# Reshaping a minibinder for a Bacteroidia nucleotidyltransferase-like protein

The surface this binder covered is rich in arginine and lysine, with an exposed tryptophan, a few other hydrophobic side chains and neighbouring loops. It belongs to a nucleotidyltransferase-like protein from Bacteroidia, and the 63-residue minibinder laid two helices across it.

Target sequence: MNKDVLFKEIVNILKKRGVEKAVLFGSFSYGKPNAESDIDLLAIKNIPEEEVRKLRIEIKKDLWVNLKSEKRAFDVIVDSEARMRRRIALGDKFYDEILNKGKILYEQ

Starting binder: MSPEERQELLEQEHLMIEALPAAESEVRRRAPDMSEEGIEEVIKAFESLFQAVDEVFERALDQ

Co-folded model of the target and the binder:
Amino acid sequence: MNKDVLFKEIVNILKKRGVEKAVLFGSFSYGKPNAESDIDLLAIKNIPEEEVRKLRIEIKKDLWVNLKSEKRAFDVIVDSEARMRRRIALGDKFYDEILNKGKILYEQ
Amino acid sequence: MSPEERQELLEQEHLMIEALPAAESEVRRRAPDMSEEGIEEVIKAFESLFQAVDEVFERALDQ
Repeated sequence: MNKDVLFKEIVNILKKRGVEKAVLFGSFSYGKPNAESDIDLLAIKNIPEEEVRKLRIEIKKDLWVNLKSEKRAFDVIVDSEARMRRRIALGDKFYDEILNKGKILYEQ
Repeated sequence: MSPEERQELLEQEHLMIEALPAAESEVRRRAPDMSEEGIEEVIKAFESLFQAVDEVFERALDQ
């Protein structure tokens, strides 16, 4: 699949699920991706923590079902805004890197 | 907990959780004709494992 079409479809999938902030990270954002590079995504929605698991399942299912021709792995982090803020407050270097170096696909 | 211990715990969690997408992707590669119902079952199985790992690390981080 063409990369421009692929990322447009990814954005459409995330928006349909009400994701409010989507960030591309890893090699596709600040590295040099190759044919086997994962597609690394952060998806944030302002919902109660107990609803996040269902959203993550729905997003992963949508990506798998709608993008079957894409052979790359999807590495998707789905969190509530509250959990993201907590991890930042704890000094989570993983979140710091994504938010400082990642490519914002969209933010509502 | 010291800031260094907290950082090590966060790093260990990310390493463990990041391995799950790689395994899920291998299942995807090996079953290109899986039904949507089967796909959902696989995703739920990996999510259950993610939740178990996350709960252990979240409890540790709360201490």

All structures and binding outcomes here were computed, and none has been checked by experiment. Each trial applied substitutions to the current lead, meaning the best design so far, beginning with the starting binder. Substituted residues always belong to the binder.

## Trial 1: Q7->A, P21->A, S25->G, A31->F

Relative to the starting binder, these substitutions greatly weakened the predicted association. Q7 had hydrogen-bonded to the backbone of target G91, while P21 and S25 rested against target D75 and A73. Alanine cannot make that side-chain bond, and glycine may have loosened the helix, but the variant could not be placed reliably enough to tell.

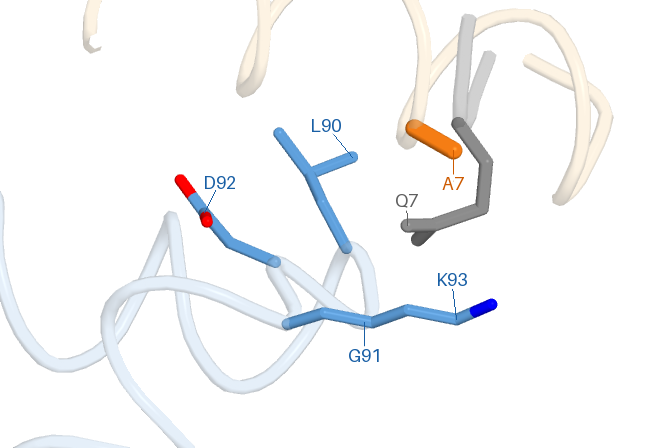
Q7->A overlaid on the earlier pose near target G91 and K93, with the old side chain gray, the new one orange and target residues blue. These views use one predicted model apiece and draw its polar contacts as dashes; the discussion ignores those that don't recur across predictions.

## Trial 2: Q7->E, M34->L, E58->D

Much weaker binding was computed for this trio. E58 had formed salt bridges with target R83, R86 and R87, and aspartate shortened its reach. Glutamate also removed Q7's hydrogen-bond donor. With no dependable binding geometry, the cause stayed open.

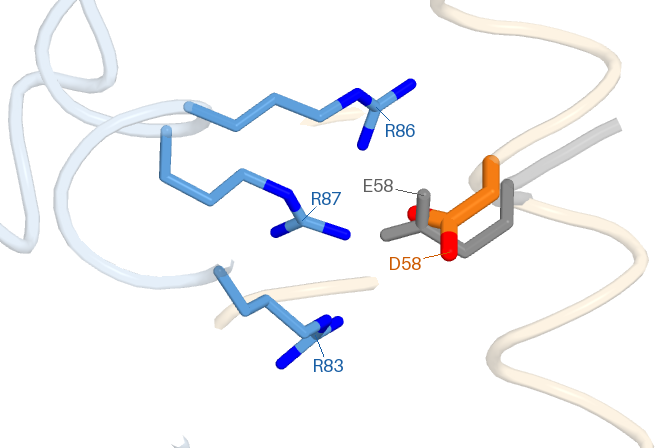
E58->D overlaid on the earlier pose beside target R83, R86 and R87.

## Trial 3: Q7->Y, E40->D, E47->Q, D62->Q

Introduced together, these substitutions severely compromised predicted affinity. E40, E47 and D62 had paired with target K61, R56 and R86, respectively. Neutralizing two acids against a positive surface could have been costly, as could a bulky ring at position 7, but the modelled complex was too uncertain to say.

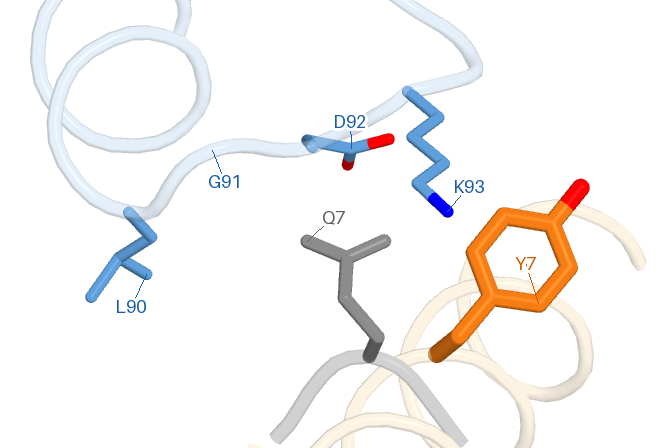
Q7->Y overlaid on the earlier pose near target G91 and K93.

## Trial 4: E11->T, Q51->R, D54->E

Modelled binding moved sharply downward after these changes. Q51 had hydrogen-bonded to target R53, and D54 had bridged target R83 and R87. An arginine facing R53 might have been repelled, although no trustworthy arrangement emerged to confirm it.

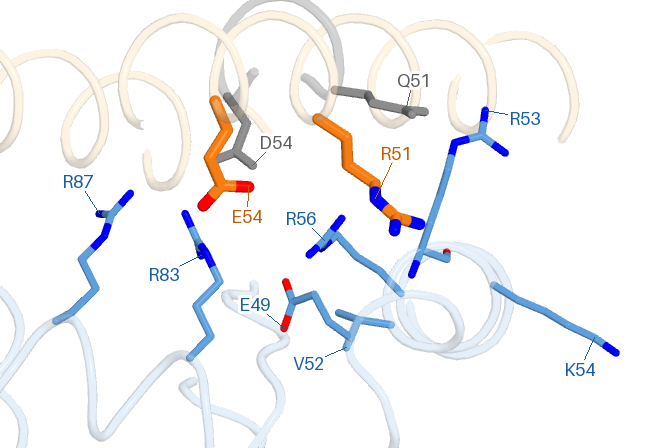
D54->E and Q51->R overlaid on the earlier pose near target R53, R56, R83 and R87.

## Trial 5: E40->Q, E58->S, L61->Y

With these substitutions introduced, binding was expected to weaken greatly. They removed the charges that had paired E40 with target K61 and E58 with target R83, R86 and R87. L61 had only grazed the target. Lost attraction is a plausible explanation, though the variant's placement was unresolved.

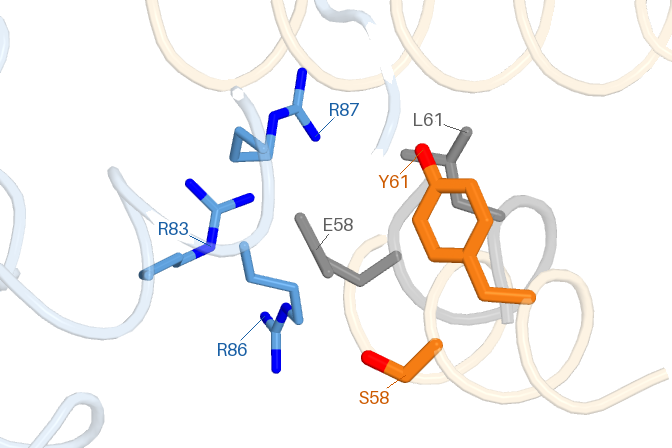
E58->S and L61->Y with target R83, R86 and R87.

## Trial 6: L10->E, E24->L, S48->A

Once these changes were in the sequence, predicted affinity was far lower. L10 had lain against target R87 and D92, E24 had paired with target K60, and S48 had hydrogen-bonded to target R53. Each site switched between polar and nonpolar chemistry, and without a reliable complex none could be singled out.

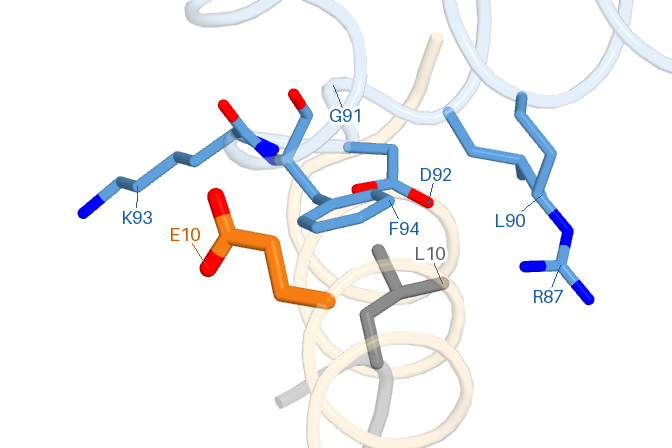
L10->E overlaid on the earlier pose near target R87, L90 and D92.

## Trial 7: R28->Q

Against the current lead, still the starting binder, R28->Q weakened the predicted association. Arginine had leaned on target W64 and F74 while hydrogen-bonding to the backbone of target L67, E70 and R72. Glutamine kept only the W64 contact, probably because it is shorter and offers fewer donors. New bonds elsewhere, to target D38 and K68, did not make up the difference.

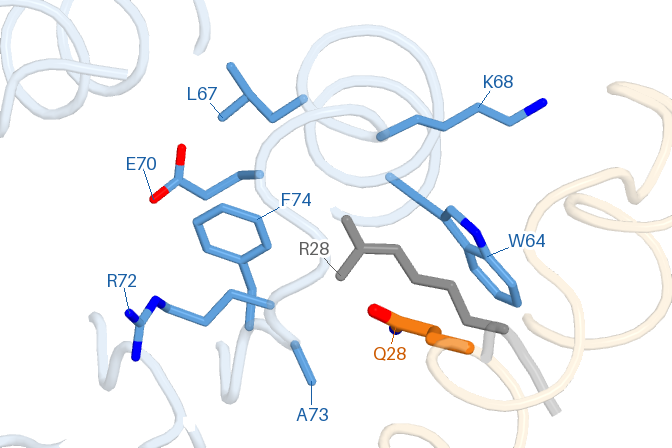
R28->Q with target W64, L67, E70, R72 and F74.

## Trial 8: E24->L, R28->H, L61->D

The computation gave much weaker binding for this set, and the binder sat differently on the target. L24 touched target K61 and W64 in place of the salt bridge to K60, while D61 found no steady partner. Histidine at 28 kept target W64 but lost the backbone bonds, which likely contributed.

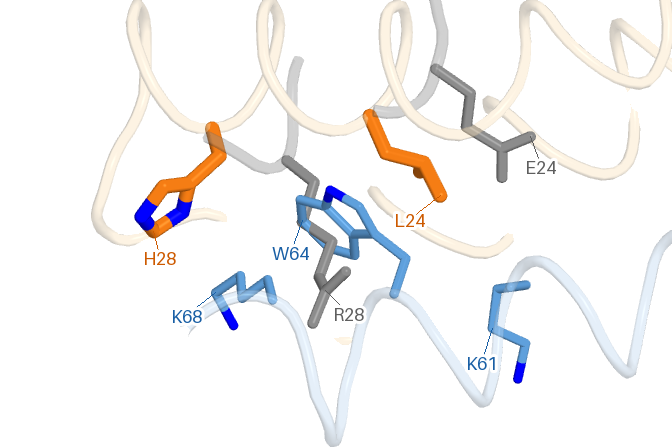
R28->H and E24->L near target K61, W64 and K68, with the old binder overlaid on the new pose.

## Trial 9: E47->D

Introduced alone, E47->D improved predicted affinity. Glutamate had formed a salt bridge with target R56. Aspartate bridged both R53 and R56 while still touching target I57, so the shorter side chain apparently positioned the same charge better between the arginines. This variant became the current lead.

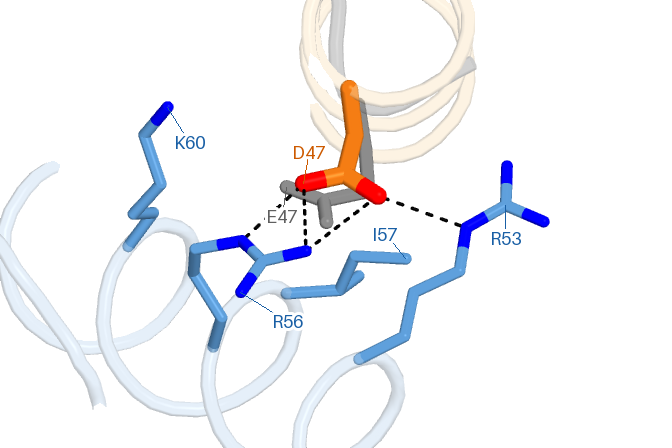
E47->D with target R53, R56 and I57.

## Trial 10: L10->M, P21->A, F50->Q

In the model, binding moved upward after these substitutions. M10 exchanged contact with target R87 for L90 and kept D92. A21 only brushed target D75, and Q50 lay against target R56 as phenylalanine had. Elsewhere, binder E13 replaced D54 as a partner for target R83, and binder S25 and S48 lost contacts.

Flexible methionine may have fitted better, or removing proline may have steadied the first helix, but the effects were not separated. All three joined D47 in the current lead.

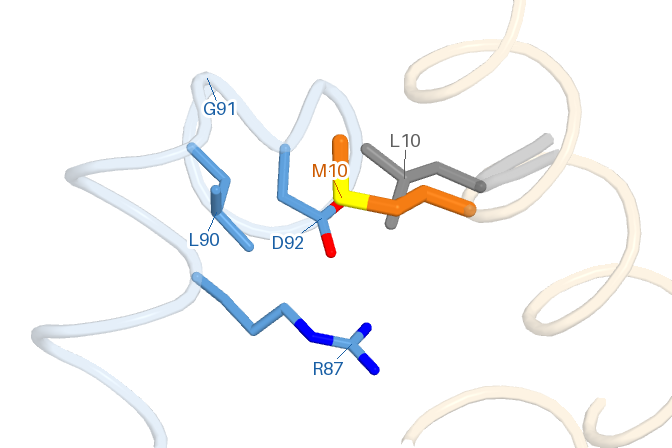
L10->M with target R87, L90 and D92.

## Trial 11: E13->W, A21->Y, K44->L, Q51->E

Adding these four substitutions was predicted to weaken binding greatly. W13 rested on target R87 but gave up salt bridges to R83 and R87, and binder E58 lost target R86. Y21 gained a hydrogen bond to the backbone of target V76, E51 paired with target R56, and L44 kept target I57. The losses at the arginine cluster may have outweighed those gains.

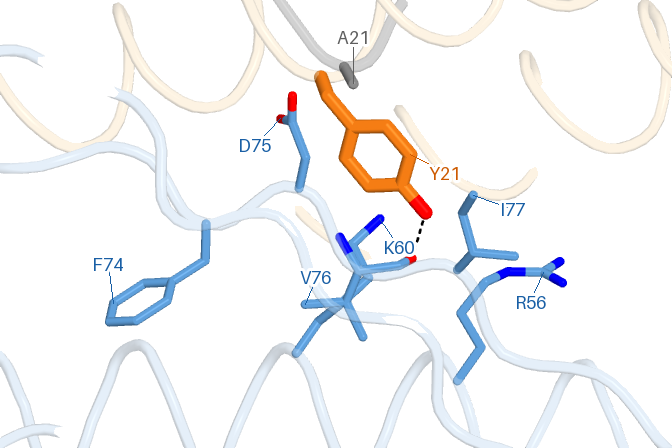
A21->Y with target K60, D75 and V76.

## Trial 12: E18->D, E24->K, R29->W, E58->D

With this group in place, computed affinity was lower. D18 sat near the like charge of target D75. K24 and W29 traded salt bridges with target K60 and D38 for contacts with target W64 and K71. Because D58 kept its arginine partners, the other changes looked the likelier causes.

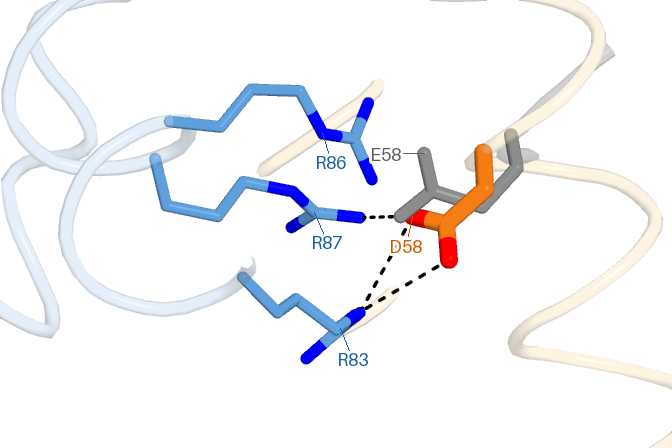
E58->D with target R83, R86 and R87.

## Trial 13: E13->R, E40->D, D47->E, E58->D

Compared with the current lead, these substitutions greatly weakened the modelled association. R13 put a positive charge beside target R83 and R87, presumably turning attraction into repulsion. D58 held only R83 this time, and E47 bridged target R56 and K60 instead of R53 and R56. D40 retained target K61, but binder H14 lost its hold on target D92.

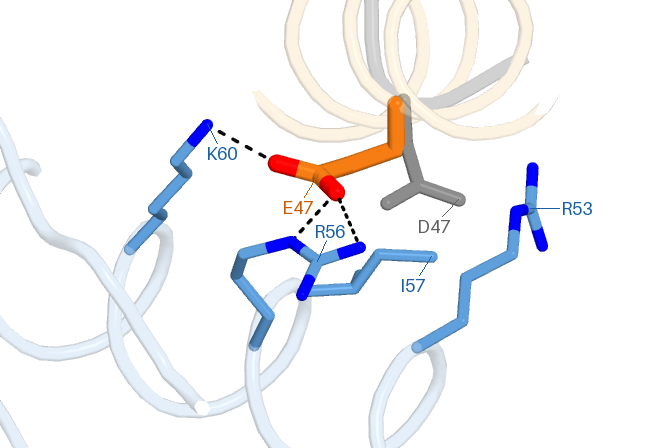
D47->E with target R53, R56, I57 and K60.

## Trial 14: R28->Y

Weaker binding was computed for R28->Y. Tyrosine touched target W64 but made none of arginine's backbone hydrogen bonds, and binder V42 and I43 lost contact with W64. As with glutamine and histidine, reaching the tryptophan seemed a poor substitute for gripping the backbone beside it.

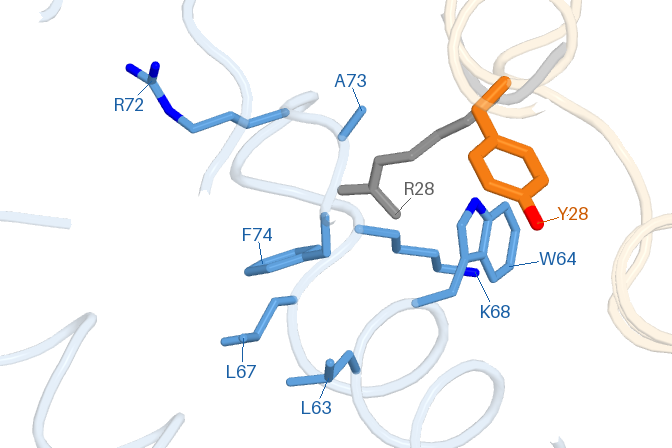
R28->Y with target W64, L67, R72 and F74.

## Trial 15: I39->L, I43->V, Q50->R

Built into the binder, this trio left predicted affinity badly compromised. L39 lost target V65, and the smaller V43 lost target K61 and W64, suggesting that the hydrophobic fit depended on shape. R50 also brought positive charge close to target R56 and R83, so looser packing and repulsion may both have mattered.

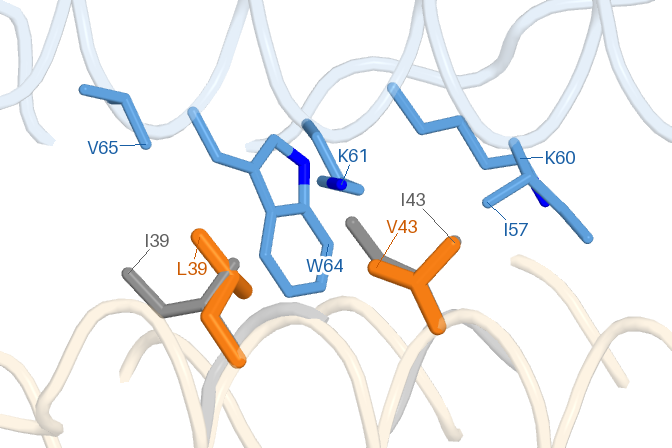
I43->V and I39->L with target I57, K60, K61, W64 and V65.

## Trial 16: Q50->Y

Modelled binding moved neither clearly up nor down after Q50->Y. Tyrosine left target R56 and only skimmed K60, while binder S48 and D54 regained bonds to target R53 and R83. These shifts may have cancelled out. The current lead kept Q50.

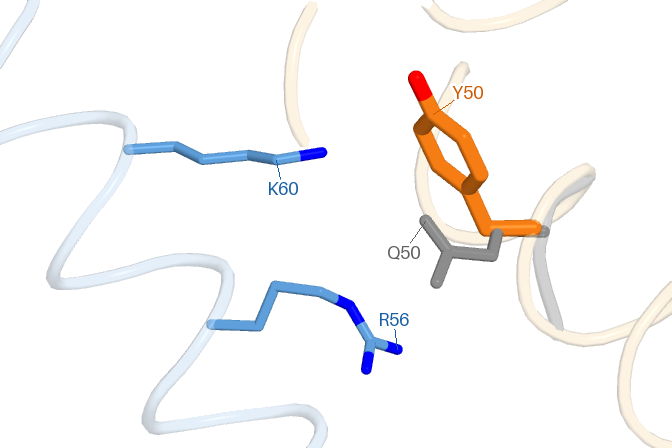
Q50->Y with target R56 and K60.

## Trial 17: E18->G, S25->A, M34->L, Q51->H

With these substitutions introduced, binding was expected to improve. In the binder's connecting loop, M34 had lacked a steady partner, whereas L34 settled against target W64 and made a backbone hydrogen bond to target K68. G18 shed a faint contact with target F94, A25 lost a hydrogen bond to target D38, and H51 stayed against target R53.

Extra cover for the tryptophan is an appealing explanation, although leucine was never tested alone. All four substitutions entered the current lead.

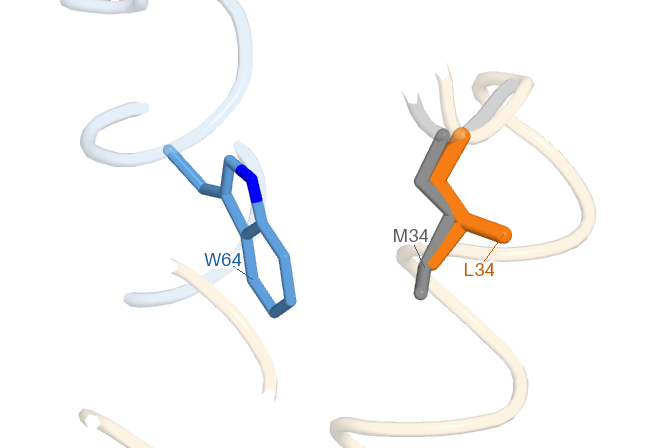
M34->L with target W64.

## Trial 18: H14->N

Once H14->N was in the sequence, predicted affinity was lower. Asparagine preserved the hydrogen bond to target D92 and the contact with target F94, but no longer nestled against D92. Distant contacts also slipped, including binder D62's salt bridge to target R86. Histidine's ring may have provided a fit that the hydrogen bond alone could not.

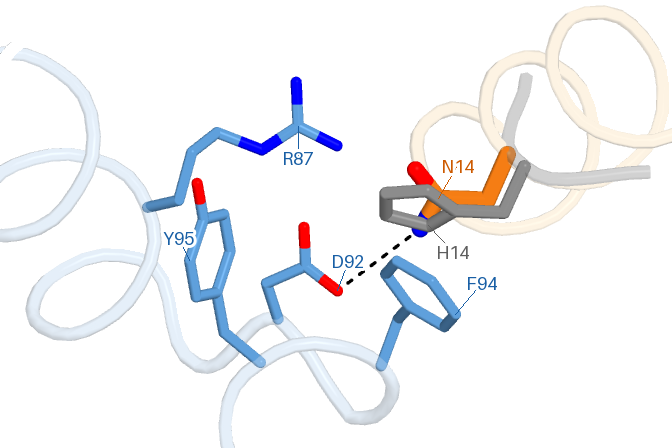
H14->N with target D92 and F94.

## Trial 19: H14->F, R29->Y, I39->W

Relative to the current lead, these aromatic substitutions greatly weakened the predicted association. F14 kept target F94 but could not hydrogen-bond to D92, and Y29 lost the salt bridge to target D38. W39 kept target W64 but lost V65. Its bulk may also have displaced binder L34, which let go of target W64 and K68.

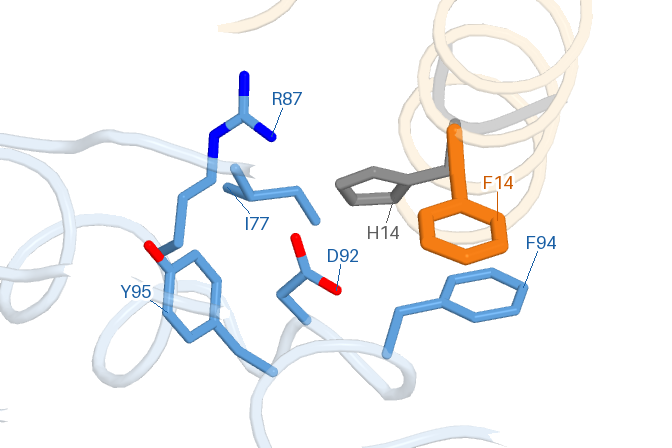
H14->F with target D92, F94 and Y95.

## The final design

The best design came from trial 17 and was predicted to bind far better than the start. It carried L10->M, E18->G, P21->A, S25->A, M34->L, E47->D, F50->Q and Q51->H.

Final binder: MSPEERQELMEQEHLMIGALAAAEAEVRRRAPDLSEEGIEEVIKAFDSLQHAVDEVFERALDQ

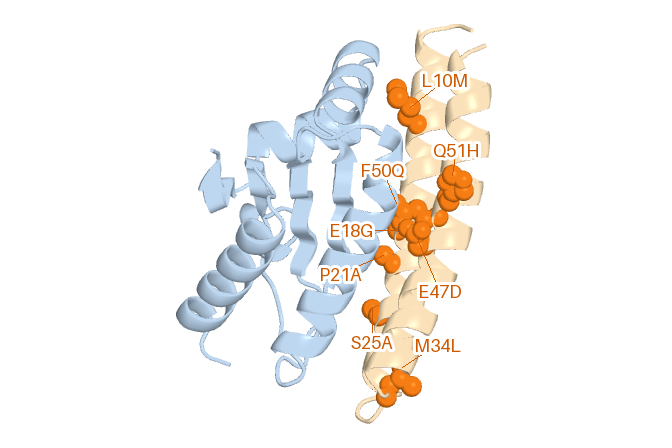
The final complex, with the target pale blue, the binder pale orange and side chains that differ from the start as orange spheres.

## What this target wants from a binder

The predictions favored acids facing the target's positive charges: binder E13, E58 and D62 at the cluster of target R83, R86 and R87, binder E24 at target K60, and binder E36 and E40 at target K61. At binder position 47, aspartate suited target R53 and R56 better than glutamate did.

Around target W64, the favored designs placed aliphatic side chains, ultimately L34, I39, V42 and I43, next to an arginine at 28 that could reach the target backbone. Near the other end of the interface, binder Q7 and M10 met the target stretch from L90 to K93, and histidine at 14 combined packing with a hydrogen bond to target D92. Binder position 50 accepted glutamine or tyrosine about equally.

The clearest changes to avoid, each tested alone, were replacing R28 with glutamine or tyrosine and H14 with asparagine. More tentatively, the combined trials argued against positive charge at binder positions 13, 24, 50 and 51, against neutralizing paired acids, and against reshaping the isoleucines at 39 and 43.